# Designing a minibinder against UniProt Q56419

Target, the protein with UniProt accession Q56419: MEGRTLEEVQEEVFKRHGVLVPKKELEDLAKALEEAGLLLTEKVEARLKEEEEKLKRERPMRLAGLSYPEGEREARAFLEAFRASYPGEGEEARVLLMPHLEPSRVPEVYGAALAALEKTPPPERIYLVGVAHRPLKEKAAALPVPFQTPFGPALPDLPALQALDALLPFELFNTPLAFREEHSLELPLFFLKGRFPEARVLPLLVARRSPELGEALKVVLRDFPGLLVLAVDLSHVGPRFGDTPLTRTLAEEARRRDLGFLERLAEGEPEAALAFLGANPTRIDGVEVVASLLPLLRERKGKVLAHRLDLEAPTLSAVGAGTLVL

Starting binder: GDLIERLEELAEEVIRYLKEHGEEELAREIEEQIKDIIEALKSGDTESAIEILTELAETIARVLHRLGAPEDLVFKVAILIYDVARALGMSPRQIYEIAKRFARAIER

In silico complex, binder last:
Amino acid sequence: MEGRTLEEVQEEVFKRHGVLVPKKELEDLAKALEEAGLLLTEKVEARLKEEEEKLKRERPMRLAGLSYPEGEREARAFLEAFRASYPGEGEEARVLLMPHLEPSRVPEVYGAALAALEKTPPPERIYLVGVAHRPLKEKAAALPVPFQTPFGPALPDLPALQALDALLPFELFNTPLAFREEHSLELPLFFLKGRFPEARVLPLLVARRSPELGEALKVVLRDFPGLLVLAVDLSHVGPRFGDTPLTRTLAEEARRRDLGFLERLAEGEPEAALAFLGANPTRIDGVEVVASLLPLLRERKGKVLAHRLDLEAPTLSAVGAGTLVL
Amino acid sequence: GDLIERLEELAEEVIRYLKEHGEEELAREIEEQIKDIIEALKSGDTESAIEILTELAETIARVLHRLGAPEDLVFKVAILIYDVARALGMSPRQIYEIAKRFARAIER
Repeated sequence: MEGRTLEEVQEEVFKRHGVLVPKKELEDLAKALEEAGLLLTEKVEARLKEEEEKLKRERPMRLAGLSYPEGEREARAFLEAFRASYPGEGEEARVLLMPHLEPSRVPEVYGAALAALEKTPPPERIYLVGVAHRPLKEKAAALPVPFQTPFGPALPDLPALQALDALLPFELFNTPLAFREEHSLELPLFFLKGRFPEARVLPLLVARRSPELGEALKVVLRDFPGLLVLAVDLSHVGPRFGDTPLTRTLAEEARRRDLGFLERLAEGEPEAALAFLGANPTRIDGVEVVASLLPLLRERKGKVLAHRLDLEAPTLSAVGAGTLVL
Repeated sequence: GDLIERLEELAEEVIRYLKEHGEEELAREIEEQIKDIIEALKSGDTESAIEILTELAETIARVLHRLGAPEDLVFKVAILIYDVARALGMSPRQIYEIAKRFARAIER
């Protein structure tokens, strides 16, 4: 019974239809629906268990043909088109912040990420940290399997993932199903795998602030050097996100807020970046990731390469996206 | 409880692979080391069990690399080793050192 009492249901039926259904009849109906729901639940649970077992072997593409091309030749042309949409030069990144918003909506922001990757020596491995859009059993999770891409499988860095798991106070490999449709890993991975085809990957998700993850990653990165990628979006404003309709003034404030956040990160001051957001309340997608990774961001100076506030006119809403190198 | 089951699962995965690839002497050595871990646990000698597991992990990694073992087998074996290590009560630092040894052995 999903949060309504039988008396509440009875009252609502009476208000809408003018019929008072006896409580016994509502109880009998509730039991019949519960039994049917149990059978449906068993079928759904069996399907989910089957999907979970598949995810213990590989993570297939979910957005091929939707957000990027499925074929390798077309995918390479897609990468080059995105690079061309950013006319600037990149800078070498030890840490790269990039979006996971639909690529076609912010092409120059992804192009800036590609420009940074051009200046970055090919890493042995990539620590790809995204935002969990489905609940995790713990504060963070990983899925230590190949992620399929148009450029071939992105192979997991198994020793680094095991070292990370060993340092955490919780099991890192805890919620395979959360990865099934997680675009915050799949979309950035397309670009990363396209540029660094030999790099192994640590596909990580953050659901809630985990200082333990940041401390553990600091240790693991020392012994297993690689590129750290924060795959995060910025401000979420407007009715689609529970806010007032977007106006020109509110859009300018969101842009300023995003840039203020990024600039403080670029100065090596991640605590100040987070405090700045607390003084300018908004929803920023990547806050939990940044808050988890403070030890990796402190005193690391860099540059904001690109930013766009992507406007959704039909919903009077917007999402910010940026590219930052540190 | 589950520690012995995980040790037996580890043994099954590694020894079967080694025998299929003509490494019967090494398979026998690994089987005996796993038996020694179990005996150490039964006598309460956790320190000996940890030492044997640490050396075993590096040996297994080196052999799987030499034989060109499929990546999914290497991963499965590593997970079992780390599960055993956690069940033995090894500190996070000790488990991290096993992971580093395993990684170095796989890359050689």

Every structure and outcome here comes from prediction, and none from measurement.

## Binder helices 4 and 5

Design 1. What does Y96N+A103W do to the starting binder? Both swaps lie in helix 5, and neither old residue has assignable contacts, because the starting binder cannot be placed reliably on the target.

Result: The two fare equally poorly in silico, and the starting binder remains the current lead. Trading a ring for a small amide at 96 and a methyl group for a large ring at 103 leaves the placement unresolved.

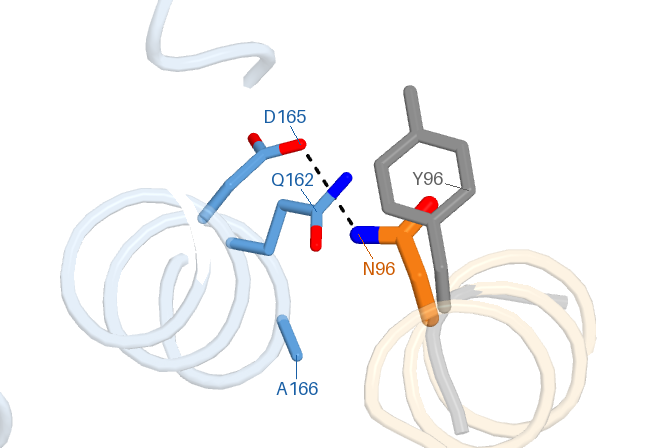
Y96N near target Q162, D165 and A166, with the old binder laid onto the new pose, the old side chain in gray, the new one in orange and target residues in blue. Throughout, dashed lines are the polar contacts of just the one model drawn; the text follows the consensus of the predictions, so the two can differ.

Design 2. How does Y82H+P92M+I95W compare? Binder Y82 sits in helix 4, and P92 and I95 in helix 5, all without established target partners.

Result: The calculation rates it just as poorly as the current lead, and the swaps are dropped. There is still no dependable pose to interpret.

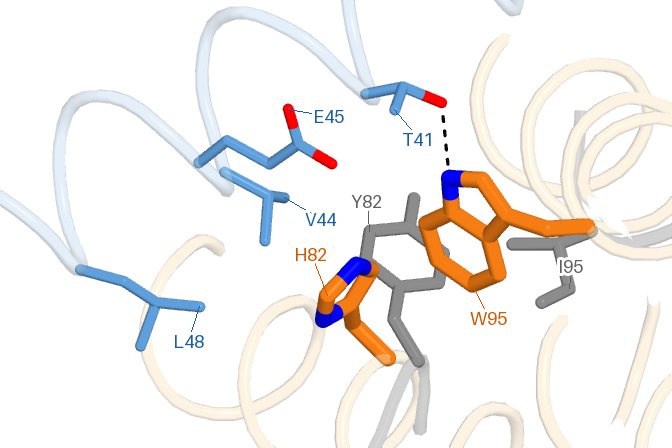
Y82H and I95W, with the old binder overlaid on the new pose, near target T41, V44, E45 and L48.

Design 3. What follows from D72W+F75Q+R93E? In helix 4, an acid becomes aromatic and an aromatic becomes an amide, while a charge reverses in helix 5. The old residues have no defined contacts.

Result: This design far outperforms the starting binder in silico and becomes the current lead. A pose emerges in which binder Q75 rests against target P156 and L158, while binder W72 and E93 make no consistent contact. Glutamine may fit this patch better than a rigid phenyl ring, but the swaps arrive together, so none can take the credit.

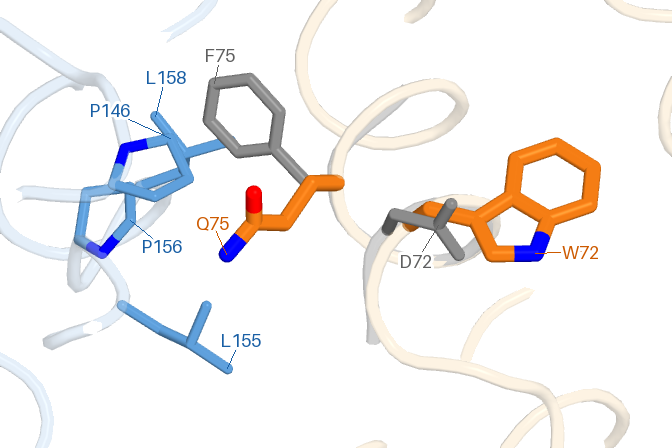
F75Q and D72W, with the old binder overlaid on the new pose, near target P146, L155, P156 and L158.

## Target L158 and the charged residues

Design 4. What happens with W72E+I79W+I98F? Binder I79, in helix 4, lies against target L158, whereas binder W72 and I98 have no regular target partner.

Result: It is strongly disfavored by the calculation, and the current lead stays. Binder W79 reaches target P144, L158 and F173. Binder Y82 gains a hydrogen bond to the backbone of target Q162, and binder Y96 meets target V220. These added contacts do not explain the loss, though the bulky indole may alter how helix 4 sits.

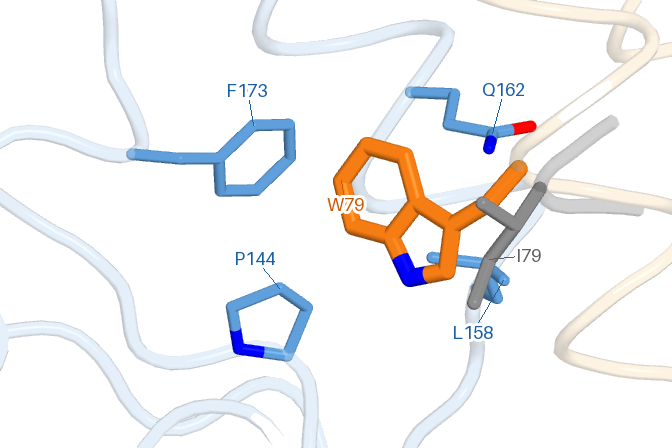
I79W with target P144, L158, Q162 and F173.

Design 5. What does the charge reversal E107R do at the end of helix 5? Binder E107 forms salt bridges with target R125 and R200, but also lies near the target acids E124 and D157.

Result: The design underperforms the current lead in silico, so E107 is kept. Binder R107 touches and forms a salt bridge with target E124, but now faces like charges at target R125 and R200. Elsewhere, binder E71 pairs with target R200, binder Y96 gains target V220 and F224, and binder Q75 loses target P156. This lone swap suggests that complementing the target's arginines matters more than complementing its acids.

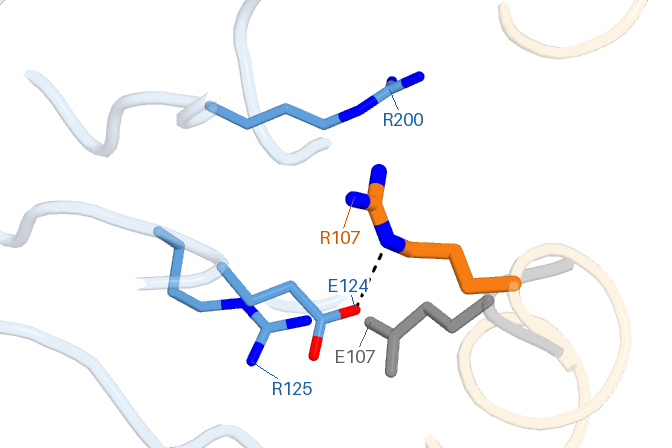
E107R with target E124, R125 and R200.

Design 6. How does I79N+K100Q fare? Binder I79 touches target L158, and binder K100, in helix 5, lies against target D223 and forms a salt bridge with it.

Result: The calculation heavily disfavors the pair, and the current lead is unchanged. The binder no longer has a reliable placement. Losing a hydrophobic contact, a charge pair or both could be responsible.

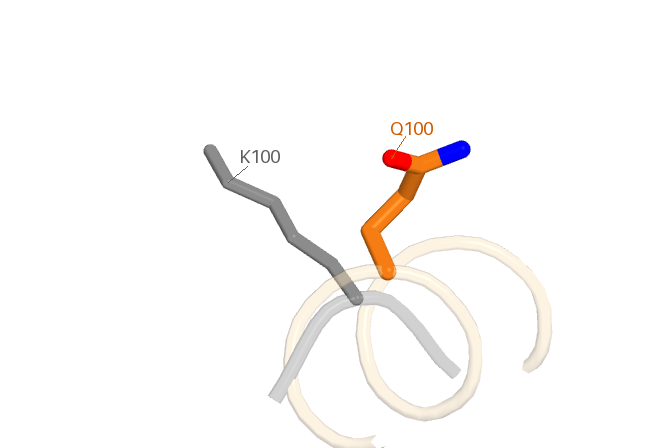
K100Q, with the old binder overlaid on the new pose and no target residue close enough to draw.

## Around target L155

Design 7. Does W72E+E97Y change anything? Neither binder W72 in helix 4 nor E97 in helix 5 consistently touches the target.

Result: It slightly underperforms the current lead in silico and is set aside. The new residues also lack lasting target contacts, so the interface offers no explanation.

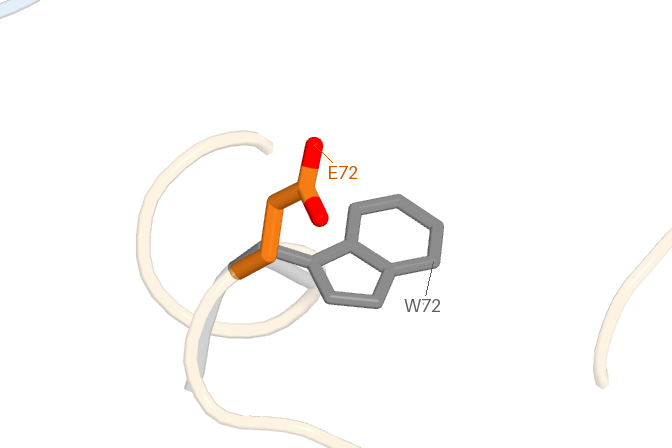
W72E, with no target residue close enough to draw.

Design 8. What about E71D+W72E, both in helix 4? Binder E71 leans on target L155, while binder W72 has no stable partner there.

Result: Favored by the calculation, this design becomes the current lead. Binder D71 still touches target L155, and binder E72 remains unengaged, so the contacts do not account for the gain. Since W72E also appears in designs 4 and 7, the shorter acid at 71 is a plausible contributor, but it is not tested alone.

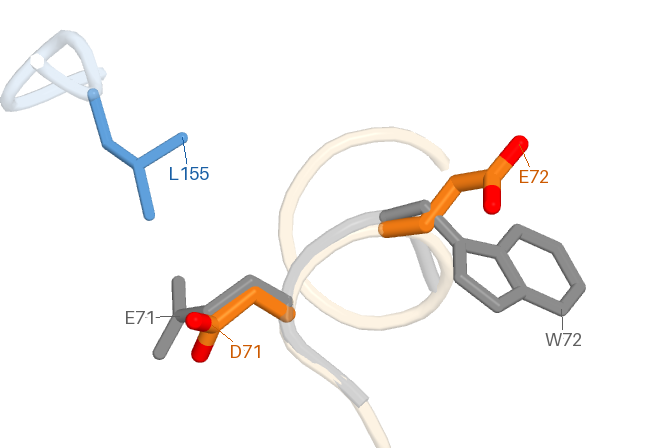
E71D and W72E with target L155.

## The target surface from P144 to F173

Design 9. Where does D71E+A78G+I79W land? In helix 4, binder D71 touches target L155, and binder A78 and I79 touch target L158. The backbone of A78 also hydrogen-bonds to target Q162.

Result: It is slightly disfavored by the calculation, and the current lead holds. Binder E71 adds a salt bridge to target R200, binder W79 adds target P144 and F173, and binder Y82 bonds to the target Q162 backbone. Binder G78 keeps its hydrogen bond but, lacking a methyl group, loses target L158. Binder Q75 loses target P156, and binder E107 loses its bridge to target R200. The losses may narrowly outweigh the gains.

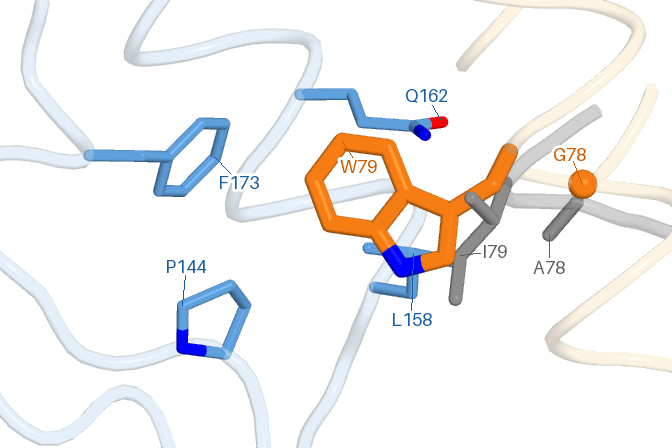
I79W and A78G with target P144, L158, Q162 and F173.

Design 10. How does D71E+K76Y+I79W compare? Binder D71 and I79 contact target L155 and L158, respectively, while binder K76, also in helix 4, has no persistent contact.

Result: In silico it underperforms the current lead and is not kept. Binder E71 stays on target L155, and binder Y76 finds no regular partner. Binder W79 again spans target P144, L158 and F173, and binder Y82 bonds to the target Q162 backbone. Binder A99 loses target P159, hinting that changes in helix 4 can shift helix 5.

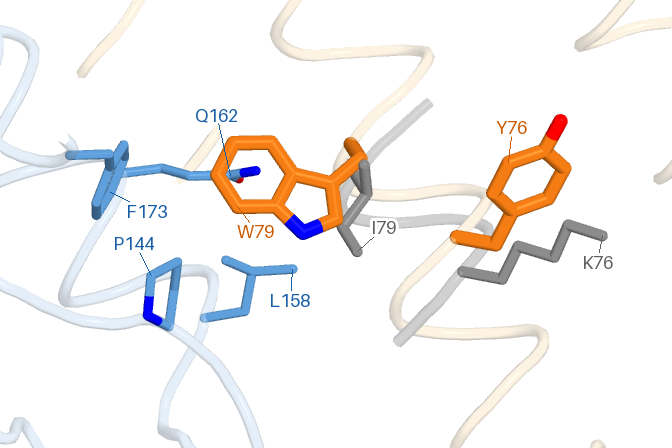
I79W and K76Y with target P144, L158, Q162 and F173.

Design 11. What comes of D71E+I79W+I106R? Binder D71 and I79 again start on target L155 and L158, and binder I106, in helix 5, makes no sustained contact.

Result: The calculation disfavors it by a small margin, leaving the current lead in place. Binder E71, W79 and Y82 make the same gains as in design 9. Binder R106 reaches target P159 but sits near the like charge of target R200. Binder Q75 loses target P156, and binder E107 loses both its bridge to target R125 and its proximity to target D157. Every design containing W79 trails its comparator, which suggests excess bulk, although other swaps always accompany it.

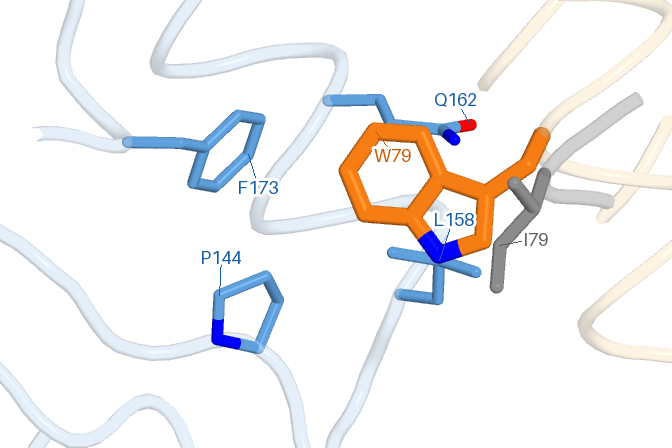
I79W with target P144, L158, Q162 and F173.

## Target prolines P156 and P159

Design 12. What is the effect of D71R+Q75W+A103M? Binder D71 touches target L155, binder Q75 touches target P156 and L158, and binder A103 sits against target P159 and F224.

Result: It underperforms the current lead by a wide margin in silico and is discarded. No trustworthy pose remains. Each swap enlarges a contacting side chain, so crowding is a reasonable guess, though the charge reversal at 71 could also matter.

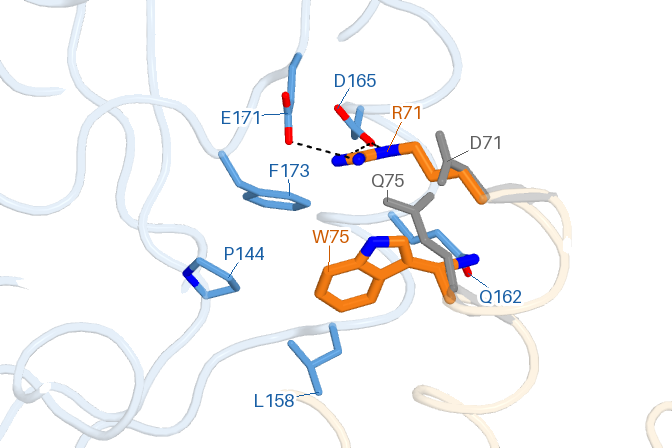
Q75W and D71R, with the old binder overlaid on the new pose, near target P144, L158, Q162, D165, E171 and F173.

Design 13. How does V63L+Q75M+A87R+A99S fare? Binder Q75 rests on target P156 and L158, and binder A99, in helix 5, on target P159 and A163. Binder V63 in helix 3 and A87 in helix 4 have no regular target contacts.

Result: It is slightly favored by the calculation and becomes the current lead. Binder M75 keeps the glutamine's partners and adds target P146. Binder S99 keeps the alanine's contacts, while L63 and R87 remain unengaged. A flexible, nonpolar methionine plausibly suits this patch of proline and leucine, but its contribution is not isolated.

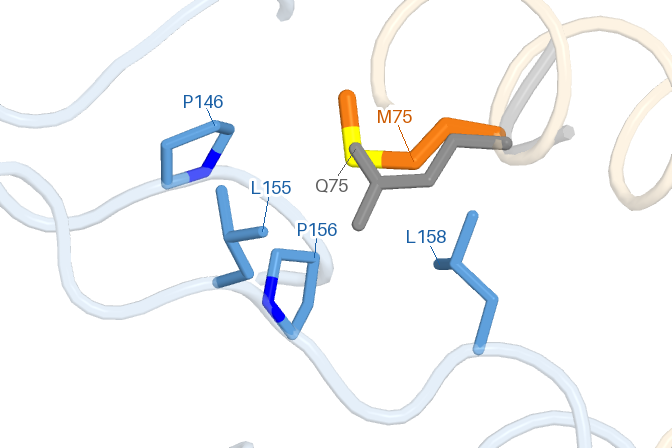
Q75M with target P146, L155, P156 and L158.

Design 14. What does A103S do? It adds a hydroxyl to the helix 5 alanine that touches target P159 and F224.

Result: The design performs about the same in silico, and the current lead keeps A103. Serine touches the same target residues, suggesting that either small side chain fits.

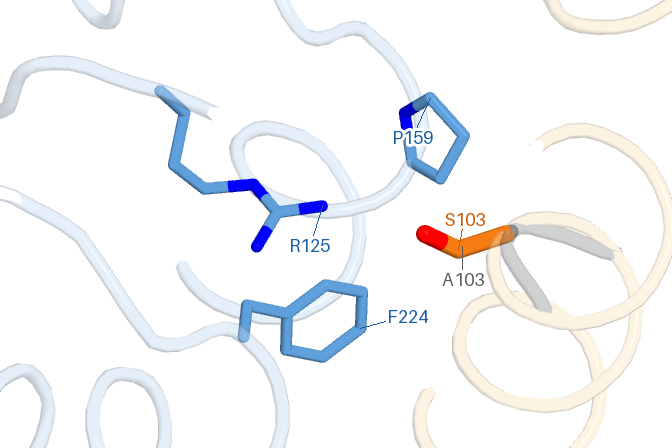
A103S with target R125, P159 and F224.

## The whole interface

Design 13 is the overall best and far outperforms the starting binder in silico, with a confidently predicted interface. Relative to the start, it carries V63L+E71D+D72E+F75M+A87R+R93E+A99S.

Final binder: GDLIERLEELAEEVIRYLKEHGEEELAREIEEQIKDIIEALKSGDTESAIEILTELAETIARLLHRLGAPDELVMKVAILIYDVARRLGMSPEQIYEISKRFARAIER

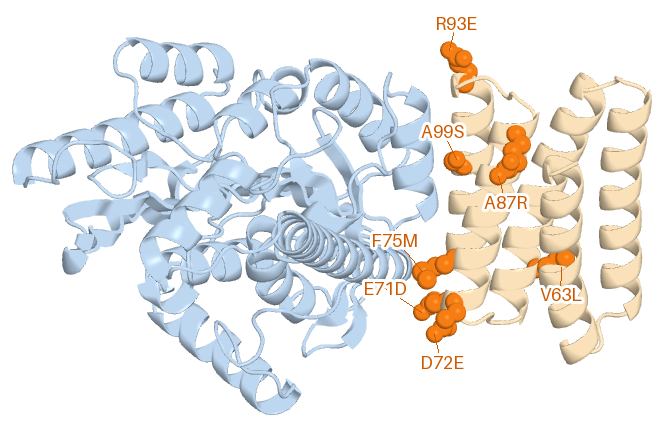
The final complex, with the target in pale blue, the binder in pale orange and side chains that differ from the start as orange spheres.

On binder helix 4, the predictions favor modestly sized side chains around target L158: flexible methionine or glutamine at 75, alanine at 78 and isoleucine at 79. They also lean toward aspartate at binder position 71, beside target L155. These preferences are inferred from combined swaps. Further along, binder Y82 hydrogen-bonds to target D165, and binder R86 pairs with target E171, although neither is tested alone.

On helix 5, the predictions favor small residues, alanine or serine, at binder positions 99 and 103 against target P159, which binder F102 also touches. In the modelled complex, binder I95 meets target A166, and binder Y96 lies across target A163, L167, V219 and V220, hydrogen-bonding to target D223 and the V219 backbone. Positive binder K100 and R104 complement target D223. The most directly supported preference is for glutamate over arginine at binder position 107, facing target R125 and R200.

The predictions argue against that charge reversal and, less certainly, against tryptophan at 79, large rings at 75, enlarging 71, 75 and 103 together, or replacing both I79 and K100 with neutral amides. Overall, they favor well-matched size and charge over simply adding contacts.